Antibody Fv variants against an Actinomycetes carrier domain-containing protein

The target is a carrier domain-containing protein from Actinomycetes, possibly one domain of it: MADHRTAGVDLEDLRALLAEELELPVEEVTDEAHLKDDLDVDSLTAMEVAVQIEKKYRIKIDEAEIPNLTSLTAIHRLVTAKVGAT

The starting Fv, numbered sequentially along each chain: VH: EVQLVESGGGLVQPGGSLRLSCAASGFSFGYYSMNWVRQAPGKGLEWVGEIGNKKQGSTTHYAESVKGRFTISRDDSKNSLYLQMNSLKTEDTAVYYCARSRKKTYGGIPVTSNLPPWGQGTTVTVSS VL: DIVMTQTPLSLSVTPGQPASISCKSSQSLVLPYDMLLLNWVLQKPGQSPQRLIYEGTDRSSGVPDRFSGSGSGTDFTLKISRVEAEDVGVYYCMQLLGHITFGQGTKLEIK

Backbone model:
């Protein structure tokens, strides 16, 4: 549920979403963990994660942007920017 | 540090049995599927079998060459993977490695990814 | 089972020169969005295997950019732009459709 006056995206909500989609404990989804190299996120999984992010935050992630989803922090930055523009 | 350490290898006669162990540390073992891979002297790598994670019901699959003779099991409370080898043949002589992976399904198509690290291997020699 | 065929099986290279290894699969290893179900693995002398390339083209962490993977469908290539002494070992392609299977291996040696 989006907060009418929300100024930002909760990092821990995003961490929980990633951990669930990746089927990993939240402890392994650290701020700097590289999704491909450290967490074995393949291209199809990255697209599925992008879809779930689009649904949760009501944003659009272009296919060209999916390779930029490299870490929790990188994703948080992208989502925050998109939510702020909407 | 992520580590896998195999143990339990040794010399055994044909028809004998041996149990290998793979001790895991530095990662959430119960969330990963695991594989056994072997390498006969002077030969290439050969997949032996796999076991899924707890959520996948810890289901097992085996190479045809070992089916019915080898059993893969895991104990997530001990971060350990096991290979029970029965009715051993000289052809089973090899270095045995464990390797972690993720099993996934994409549109009904099963996929297994392999993640570092591999274990150091343990040597099984089946000889009369 | 999916059969993986590697060529050449042995390669002797002068340091600084390029090397190329081919791998062919008995069936397509391509999923939607051009996801390639192929890894390249190196086994250095006396060591366990280590992953070099995943998804056909992506380098694992710590792998130098002189290693590159390419290919699609059933044909895959690993290239080393400038071979170094530390690159000695046996290279395997490894397919990930269903369960893991391996090519025969390519032994790389320094001349």
């Amino acid at each position: 549920m989006a907060d009418h006056r929300t100024a930002g995206v909760d990092l821990e909500d995003l961490r929980a979403l990633l951990a669930e989609e990746l089927e990993l404990p939240v402890e392994e989804v650290t701020d700097e963990a590289h999704l491909k190299d450290d967490l074995d996120v393949d291209s199809l999984t990255a697209m599925e994660v992008a879809v779930q992010i689009e649904k949760k935050y009501r944003i659009k992630i272009d296919e060209a942007e999916i390779p930029n989803l490299t870490s929790l922090t990188a994703i948080h930055r992208l989502v925050t920017a998109k939510v702020g523009a909407t | 540090e992520v580590q896998l350490v195999e143990s339990g290898g040794g010399l055994v006669q044909p028809g004998g049995s041996l149990r290998l162990s793979c001790a895991a540390s530095g990662f959430s073992f119960g969330y990963y599927s695991m594989n056994w891979v072997r390498q006969a002297p002077g030969k290439g790598l050969e997949w032996v079998g796999e076991i899924g994670n707890k959520k996948q019901g810890s289901t097992t699959h085996y190479a045809e060459s070992v089916k019915g003779r080898f059993t893969i099991s895991r104990d997530d409370s001990k971060n350990s993977l096991y290979l029970q080898m029965n009715s051993l043949k000289t052809e089973d002589t090899a270095v045995y490695y464990c390797a972690r992976s993720r099993k996934k399904t994409y549109g009904g198509i099963p996929v297994t990814s392999n993640l570092p690290p591999w274990g150091q291997g343990t040597t099984v020699t089946v000889s009369s | 089972d999916i059969v993986m065929t590697q060529t050449p099986l042995s390669l002797s290279v002068t340091p600084g020169q390029p090397a190329s290894i081919s791998c062919k699969s008995s069936q397509s290893l391509v999923l939607p969005y051009d996801m390639l179900l192929l890894n390249w693995v190196l086994q250095k002398p006396g060591q366990s295997p280590q992953r070099l390339i995943y998804e056909g083209t992506d380098r694992s962490s710590g792998v130098p950019d002189r290693f590159s993977g390419s290919g699609s469908g059933t044909d895959f290539t690993l290239k080393i732009s400038r071979v170094e002494a530390e690159d000695v070992g046996v290279y395997y392609c490894m397919q990930l459709l269903g369960h893991i299977t391996f090519g025969q291996g390519t032994k790389l040696e320094i001349k």

All structures and outcomes here come from comparing computed predictions, and none is measured.

The first mutant combines heavy p.Tyr31Ile and light p.Tyr54Glu. Heavy Tyr31 rests against target Glu23, Leu24 and Pro25, and light Tyr54 against target Lys36. By the model, the mutant is far less likely to bind than the start, which remains the incumbent. No reliable pose emerges to explain the loss.

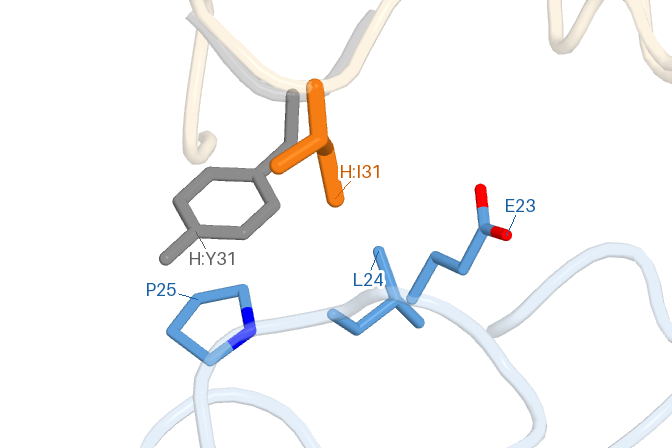
Heavy p.Tyr31Ile is laid onto the earlier pose, with the old side chain gray, the new orange, and target Glu23, Leu24 and Pro25 blue. Only one of the repeated predictions is pictured each time, with dashes for its possible hydrogen bonds; the text follows the consensus of the predictions, so the two can differ.

Heavy p.Arg102Tyr comes with light p.Arg59His. Heavy Arg102 hydrogen-bonds to the target's Leu22 backbone and touches its Leu24 and Asp40; light Arg59 has no stable contact. Predicted binding becomes far less likely. The pose is uncertain, though the interface arginine is the likelier cause.

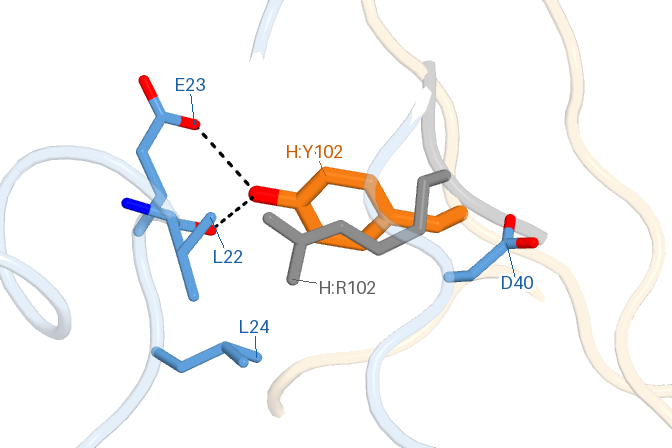
Heavy p.Arg102Tyr appears with target Leu22, Glu23, Leu24 and Asp40.

Heavy p.Arg102Lys changes the same arginine, alongside heavy p.Asn114Ala at a position without lasting contact. The model finds this mutant more likely to bind, and it becomes the incumbent. The lysine bonds to the target's Glu23 backbone and heavy Arg100 gains a salt bridge to target Asp40, while heavy Tyr32 and Lys104 lose polar contacts. The loop may settle differently, but neither mutation can be credited alone.

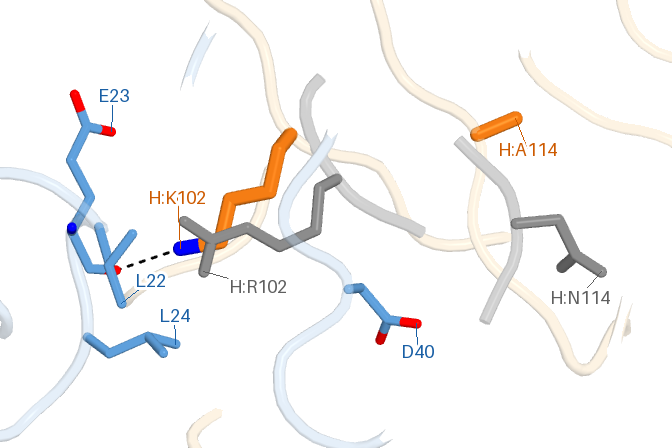
Heavy p.Arg102Lys and p.Asn114Ala appear with target Leu22, Glu23, Leu24 and Asp40.

Light p.Asp58Glu lengthens a side chain salt-bridged to target Lys36. Modelled binding is about as likely as before, so the incumbent stays. The bridge persists, suggesting that either acid can reach.

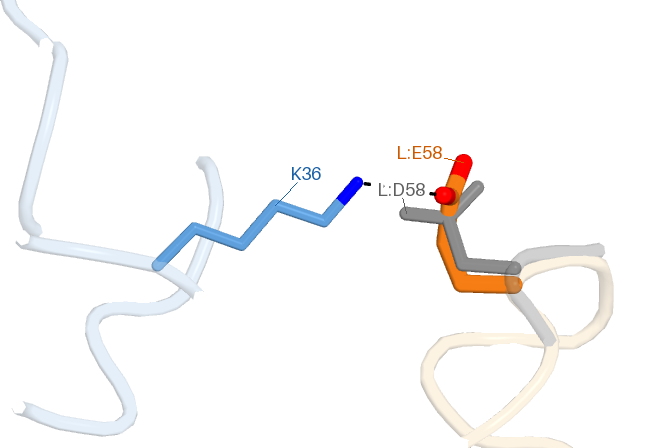
Light p.Asp58Glu appears with target Lys36.

Heavy p.Tyr106Phe and light p.Met35Glu alter two residues touching target Leu44; the tyrosine also meets target Glu48, and the methionine target Asp42. This pair is far less likely to bind, by the model. No dependable pose results, but a new carboxylate near target Asp42 could be repelled.

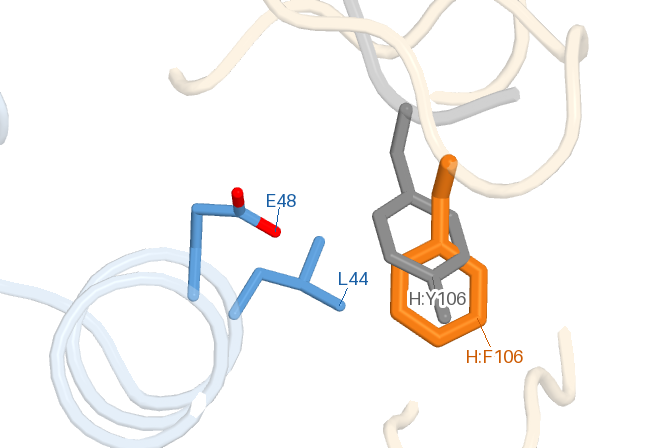
Heavy p.Tyr106Phe appears with target Leu44 and Glu48.

Heavy p.Pro116Lys replaces a CDR-H3 proline with no consistent target contact. The model rates it far more likely to bind, and it is carried forward. The lysine forms a salt bridge and a backbone hydrogen bond with target Asp37, and heavy Tyr32 regains its bond to target Glu28. The gain may come from offering this acidic patch a hydrogen-bond donor, from releasing proline's backbone constraint, or both.

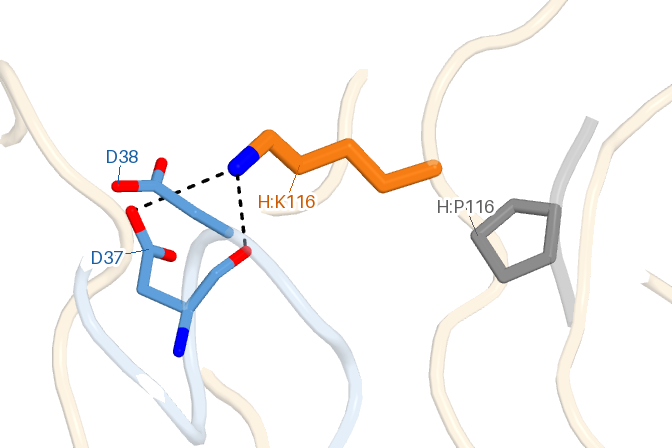
Heavy p.Pro116Lys appears with target Asp37 and Asp38.

Next are heavy p.Tyr32Arg and light p.Ser61Ala. The tyrosine touches target Leu24 and bonds to target Glu28, while the serine makes a backbone hydrogen bond with target Asp37. The predicted chance of binding hardly moves, and neither is kept. The arginine pairs with target Asp40, perhaps offsetting the lost tyrosine contacts and salt bridges to target Asp37.

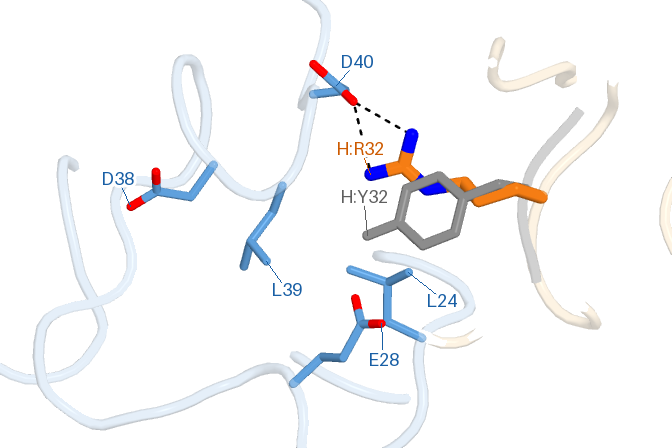
Heavy p.Tyr32Arg appears with target Leu24, Glu28 and Asp40.

Heavy p.Ser101Ile enlarges a CDR-H3 residue that grazes target Asp40. Binding is less likely in the model, so serine stays. Isoleucine finds no stable partner, and its neighbours, heavy Arg100 and Lys102, lose contacts with target Asp38 and Asp40 respectively. Its branched bulk may distort the loop.

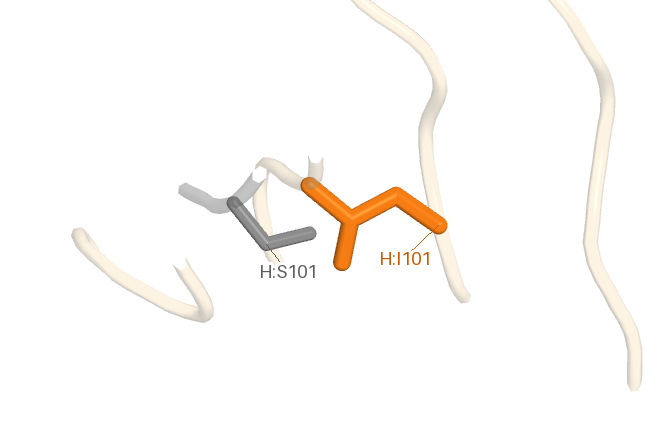
Heavy p.Ser101Ile is shown with no target residue close enough to draw.

Heavy p.Lys55Arg and p.Arg100Asn change the salt-bridge partners of target Glu23 and Asp40 respectively; heavy Arg100 also bonds to the target's Asp38 backbone. The model judges the mutant far less likely to bind. Heavy Arg55 merely touches target Glu23, and the asparagine holds no contact, probably because it is too short and lacks a charge.

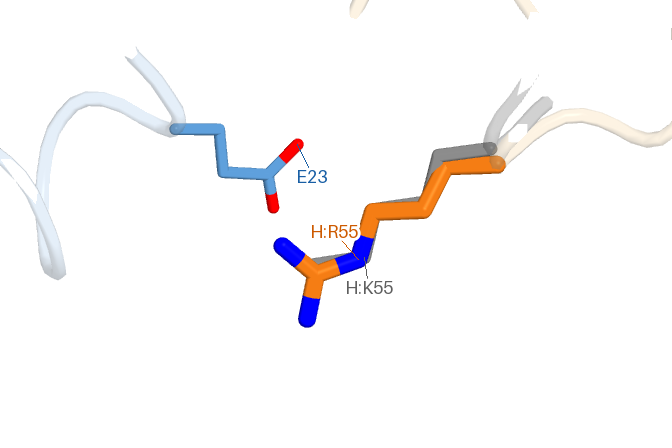
Heavy p.Lys55Arg appears with target Glu23.

In CDR-H1, heavy p.Phe27Trp joins heavy p.Tyr31Gln. The phenylalanine skims target Glu28, and the tyrosine lies against target Leu24 and Pro25. Together they make predicted binding far less likely. Tryptophan remains peripheral, glutamine only brushes target Glu23 and Pro25, and heavy Tyr32 loses its bond to target Glu28. As with the isoleucine mutant, losing the flat ring at heavy 31 is a plausible cause.

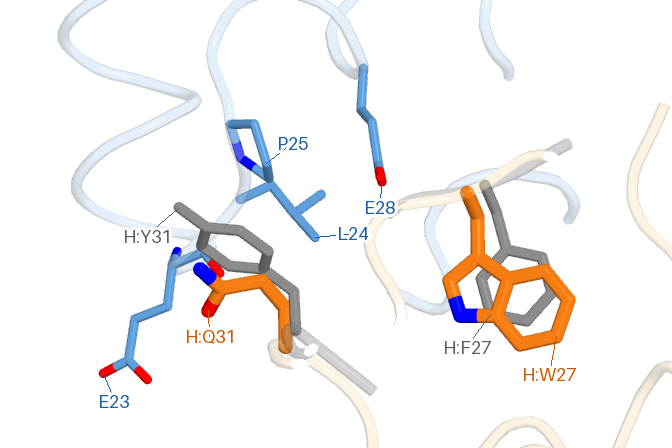
Heavy p.Tyr31Gln and p.Phe27Trp appear with target Glu23, Leu24, Pro25 and Glu28.

Heavy p.Lys102His is paired with heavy p.Tyr106Glu. The lysine now contacts target Leu22, Leu24 and Asp40, while the tyrosine bonds to target Asp42 and Thr45 and touches target Leu44. By the model, this mutant is far less likely to bind. Histidine loses the backbone bond to target Leu22. Glutamate still reaches target Leu44 and Thr45, but its charge may suit this acidic surface poorly.

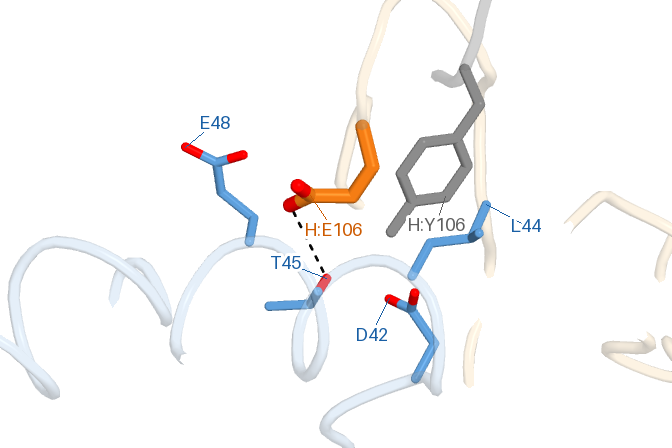
Heavy p.Tyr106Glu appears with target Asp42, Leu44, Thr45 and Glu48, the old binder laid onto the new pose.

Heavy p.Lys102Arg restores the starting residue beside target Leu22, Leu24 and Asp40, while heavy p.Val111Tyr replaces a valine that scarcely reaches target Asp42. The result is more likely to bind, by the model, and becomes the incumbent. Arginine keeps the lysine's contacts. The tyrosine covers target Asp42 and Leu44, taking over the hydrogen bond to that aspartate from heavy Tyr106. Its longer reach may explain the gain, although it is not tested alone.

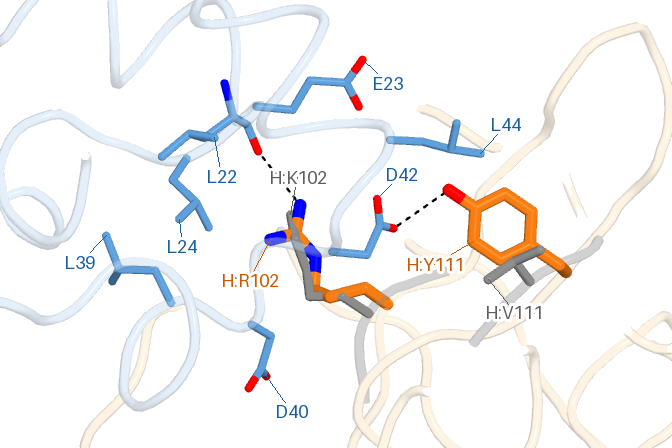
Heavy p.Lys102Arg and p.Val111Tyr appear with target Leu22, Leu24, Asp40, Asp42 and Leu44.

Heavy p.Lys55Arg returns with light p.Pro32Met. The lysine bridges to target Glu23, and the proline grazes target Leu44. Modelled likelihood of binding is essentially unchanged, and the incumbent stands. Arginine again touches without bridging, while methionine settles against target Leu44. This points to heavy p.Arg100Asn as the likelier source of the earlier loss.

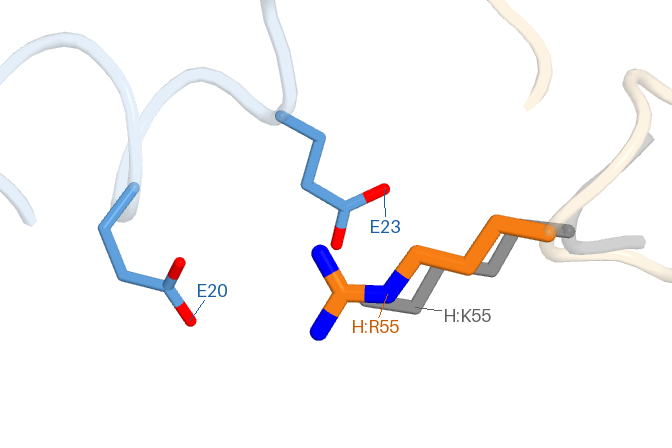
Heavy p.Lys55Arg appears with target Glu20 and Glu23.

Heavy p.Lys55Tyr replaces the same lysine, and light p.Glu55Leu replaces a glutamate that touches target Asp42 and bonds to the backbone and side chain of target Ser43. The model makes binding far less likely. Tyrosine finds no steady partner. Leucine still touches target Asp42 but cannot accept those hydrogen bonds, which may be the larger cost.

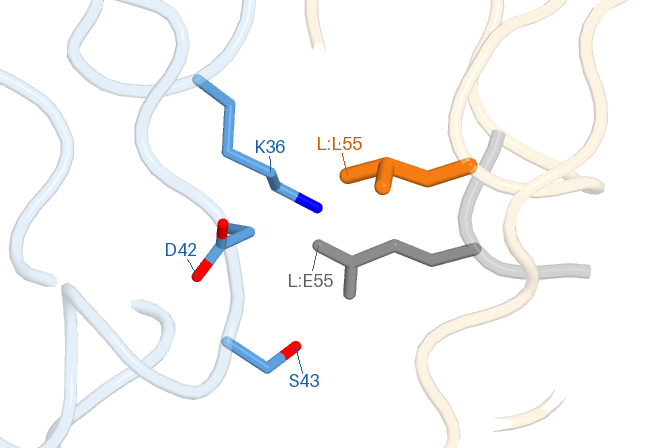
Light p.Glu55Leu appears with target Lys36, Asp42 and Ser43.

Heavy p.Lys116Gln accompanies light p.Ser61Ala. The lysine bonds to the target's Asp37 backbone and now bridges to its Asp40; the serine touches target Asp37. This mutant is predicted to be about as likely to bind and is not adopted. Glutamine hydrogen-bonds to target Asp40 and alanine keeps the serine's contact, so positive charge at heavy 116 seems dispensable.

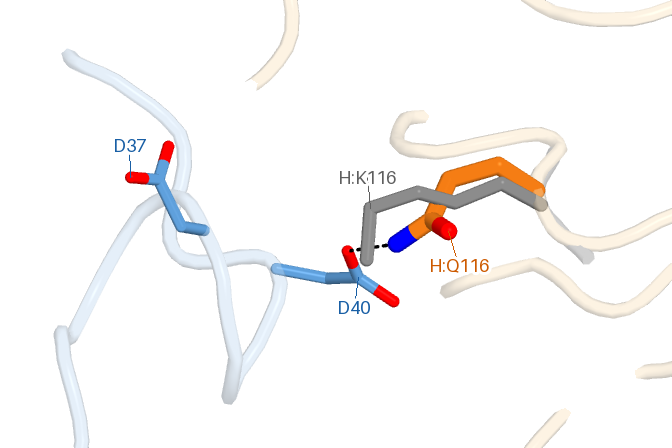
Heavy p.Lys116Gln appears with target Asp37 and Asp40.

Heavy p.Tyr32Asn and p.Lys104Met replace residues bonded to target Glu28 and Thr45 respectively, the tyrosine also touching target Leu24. The pair is less likely to bind, by the model. Asparagine loses contact, methionine only skims target Asp42 and Thr45, and heavy Arg102 slips off target Leu24 and Asp40. Either lost hydrogen bond could contribute.

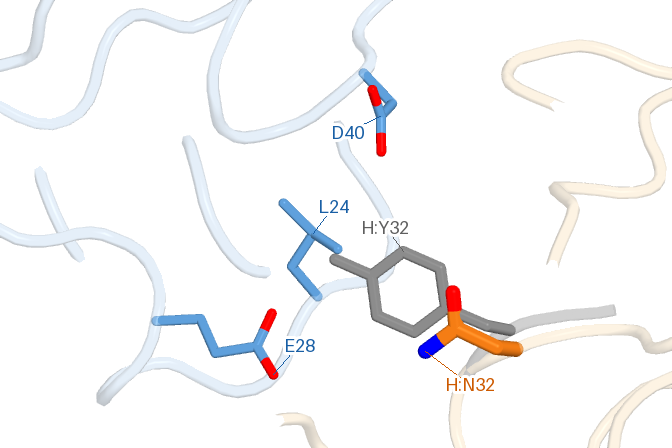
Heavy p.Tyr32Asn appears with target Leu24, Glu28 and Asp40.

Heavy p.Arg100Gln and light p.Glu55Gly change the arginine bridging to target Asp40 and the glutamate bonded to target Ser43. Computed binding is far less likely. Neither replacement holds a target contact. Both positions figure in earlier large losses, suggesting that they are polar anchors, though neither is tested alone.

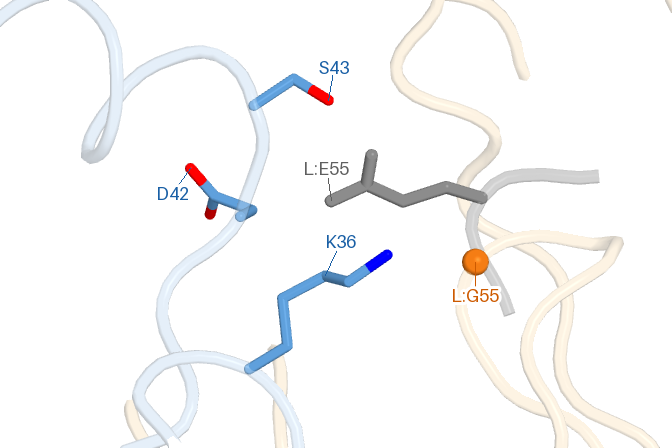
Light p.Glu55Gly appears with target Lys36, Asp42 and Ser43.

Heavy p.Lys55Asn comes with light p.Met35Leu. The lysine pairs with target Glu23, and the methionine spans target Asp42, Ser43 and Leu44. The model sees little difference in the likelihood of binding, so the incumbent remains. Asparagine loses the bridge and leucine retains only target Asp42, implying that the bridge is optional and a shorter nonpolar residue suffices at light 35.

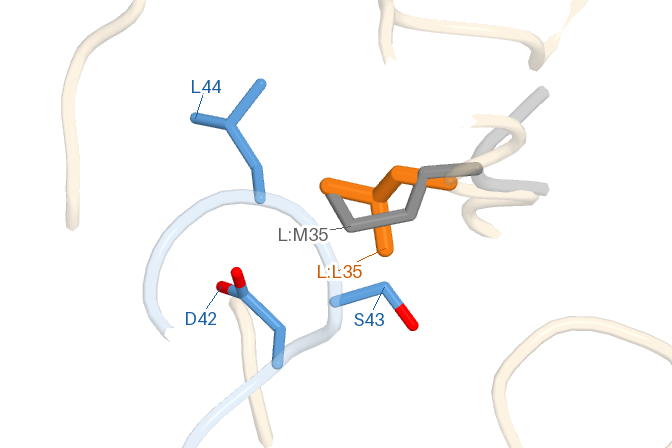
Light p.Met35Leu appears with target Asp42, Ser43 and Leu44.

The best design overall carries heavy p.Val111Tyr, p.Asn114Ala and p.Pro116Lys. By the model, it is far more likely to bind than the start, with a confidently predicted interface: VH: EVQLVESGGGLVQPGGSLRLSCAASGFSFGYYSMNWVRQAPGKGLEWVGEIGNKKQGSTTHYAESVKGRFTISRDDSKNSLYLQMNSLKTEDTAVYYCARSRKKTYGGIPYTSALKPWGQGTTVTVSS VL: DIVMTQTPLSLSVTPGQPASISCKSSQSLVLPYDMLLLNWVLQKPGQSPQRLIYEGTDRSSGVPDRFSGSGSGTDFTLKISRVEAEDVGVYYCMQLLGHITFGQGTKLEIK

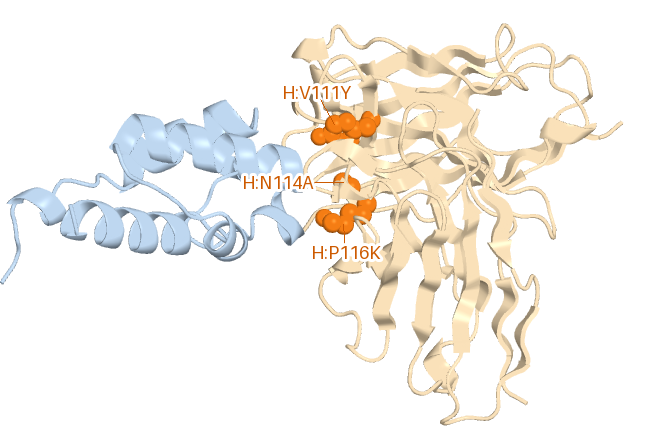
The final complex shows the target in pale blue, the binder in pale orange and side chains differing from the start as orange spheres.

The predictions favor hydrogen-bond donors, several positively charged, around the target's acidic residues. These include heavy Arg100 at target Asp40, arginine or lysine at heavy 102 by the target's Leu22 backbone, and lysine or glutamine at heavy 116, where replacing proline with lysine gives the clearest single gain. Target Ser43 appears to want an acceptor, supplied by light Glu55, and target Lys36 takes either acid at light 58.

They also favor aromatic or nonpolar cover: heavy Tyr31 over target Leu24 and Pro25, and heavy Tyr106 and Tyr111 with light Leu31, Tyr33 and Met35 around target Leu44. Heavy 32 accommodates tyrosine or arginine, and heavy 55 seems fairly tolerant. With the caution that most evidence comes from paired mutations, the predictions argue against branched bulk at heavy 101, acids at heavy 106 or light 35, and giving up heavy Tyr31, heavy Arg100 or light Glu55.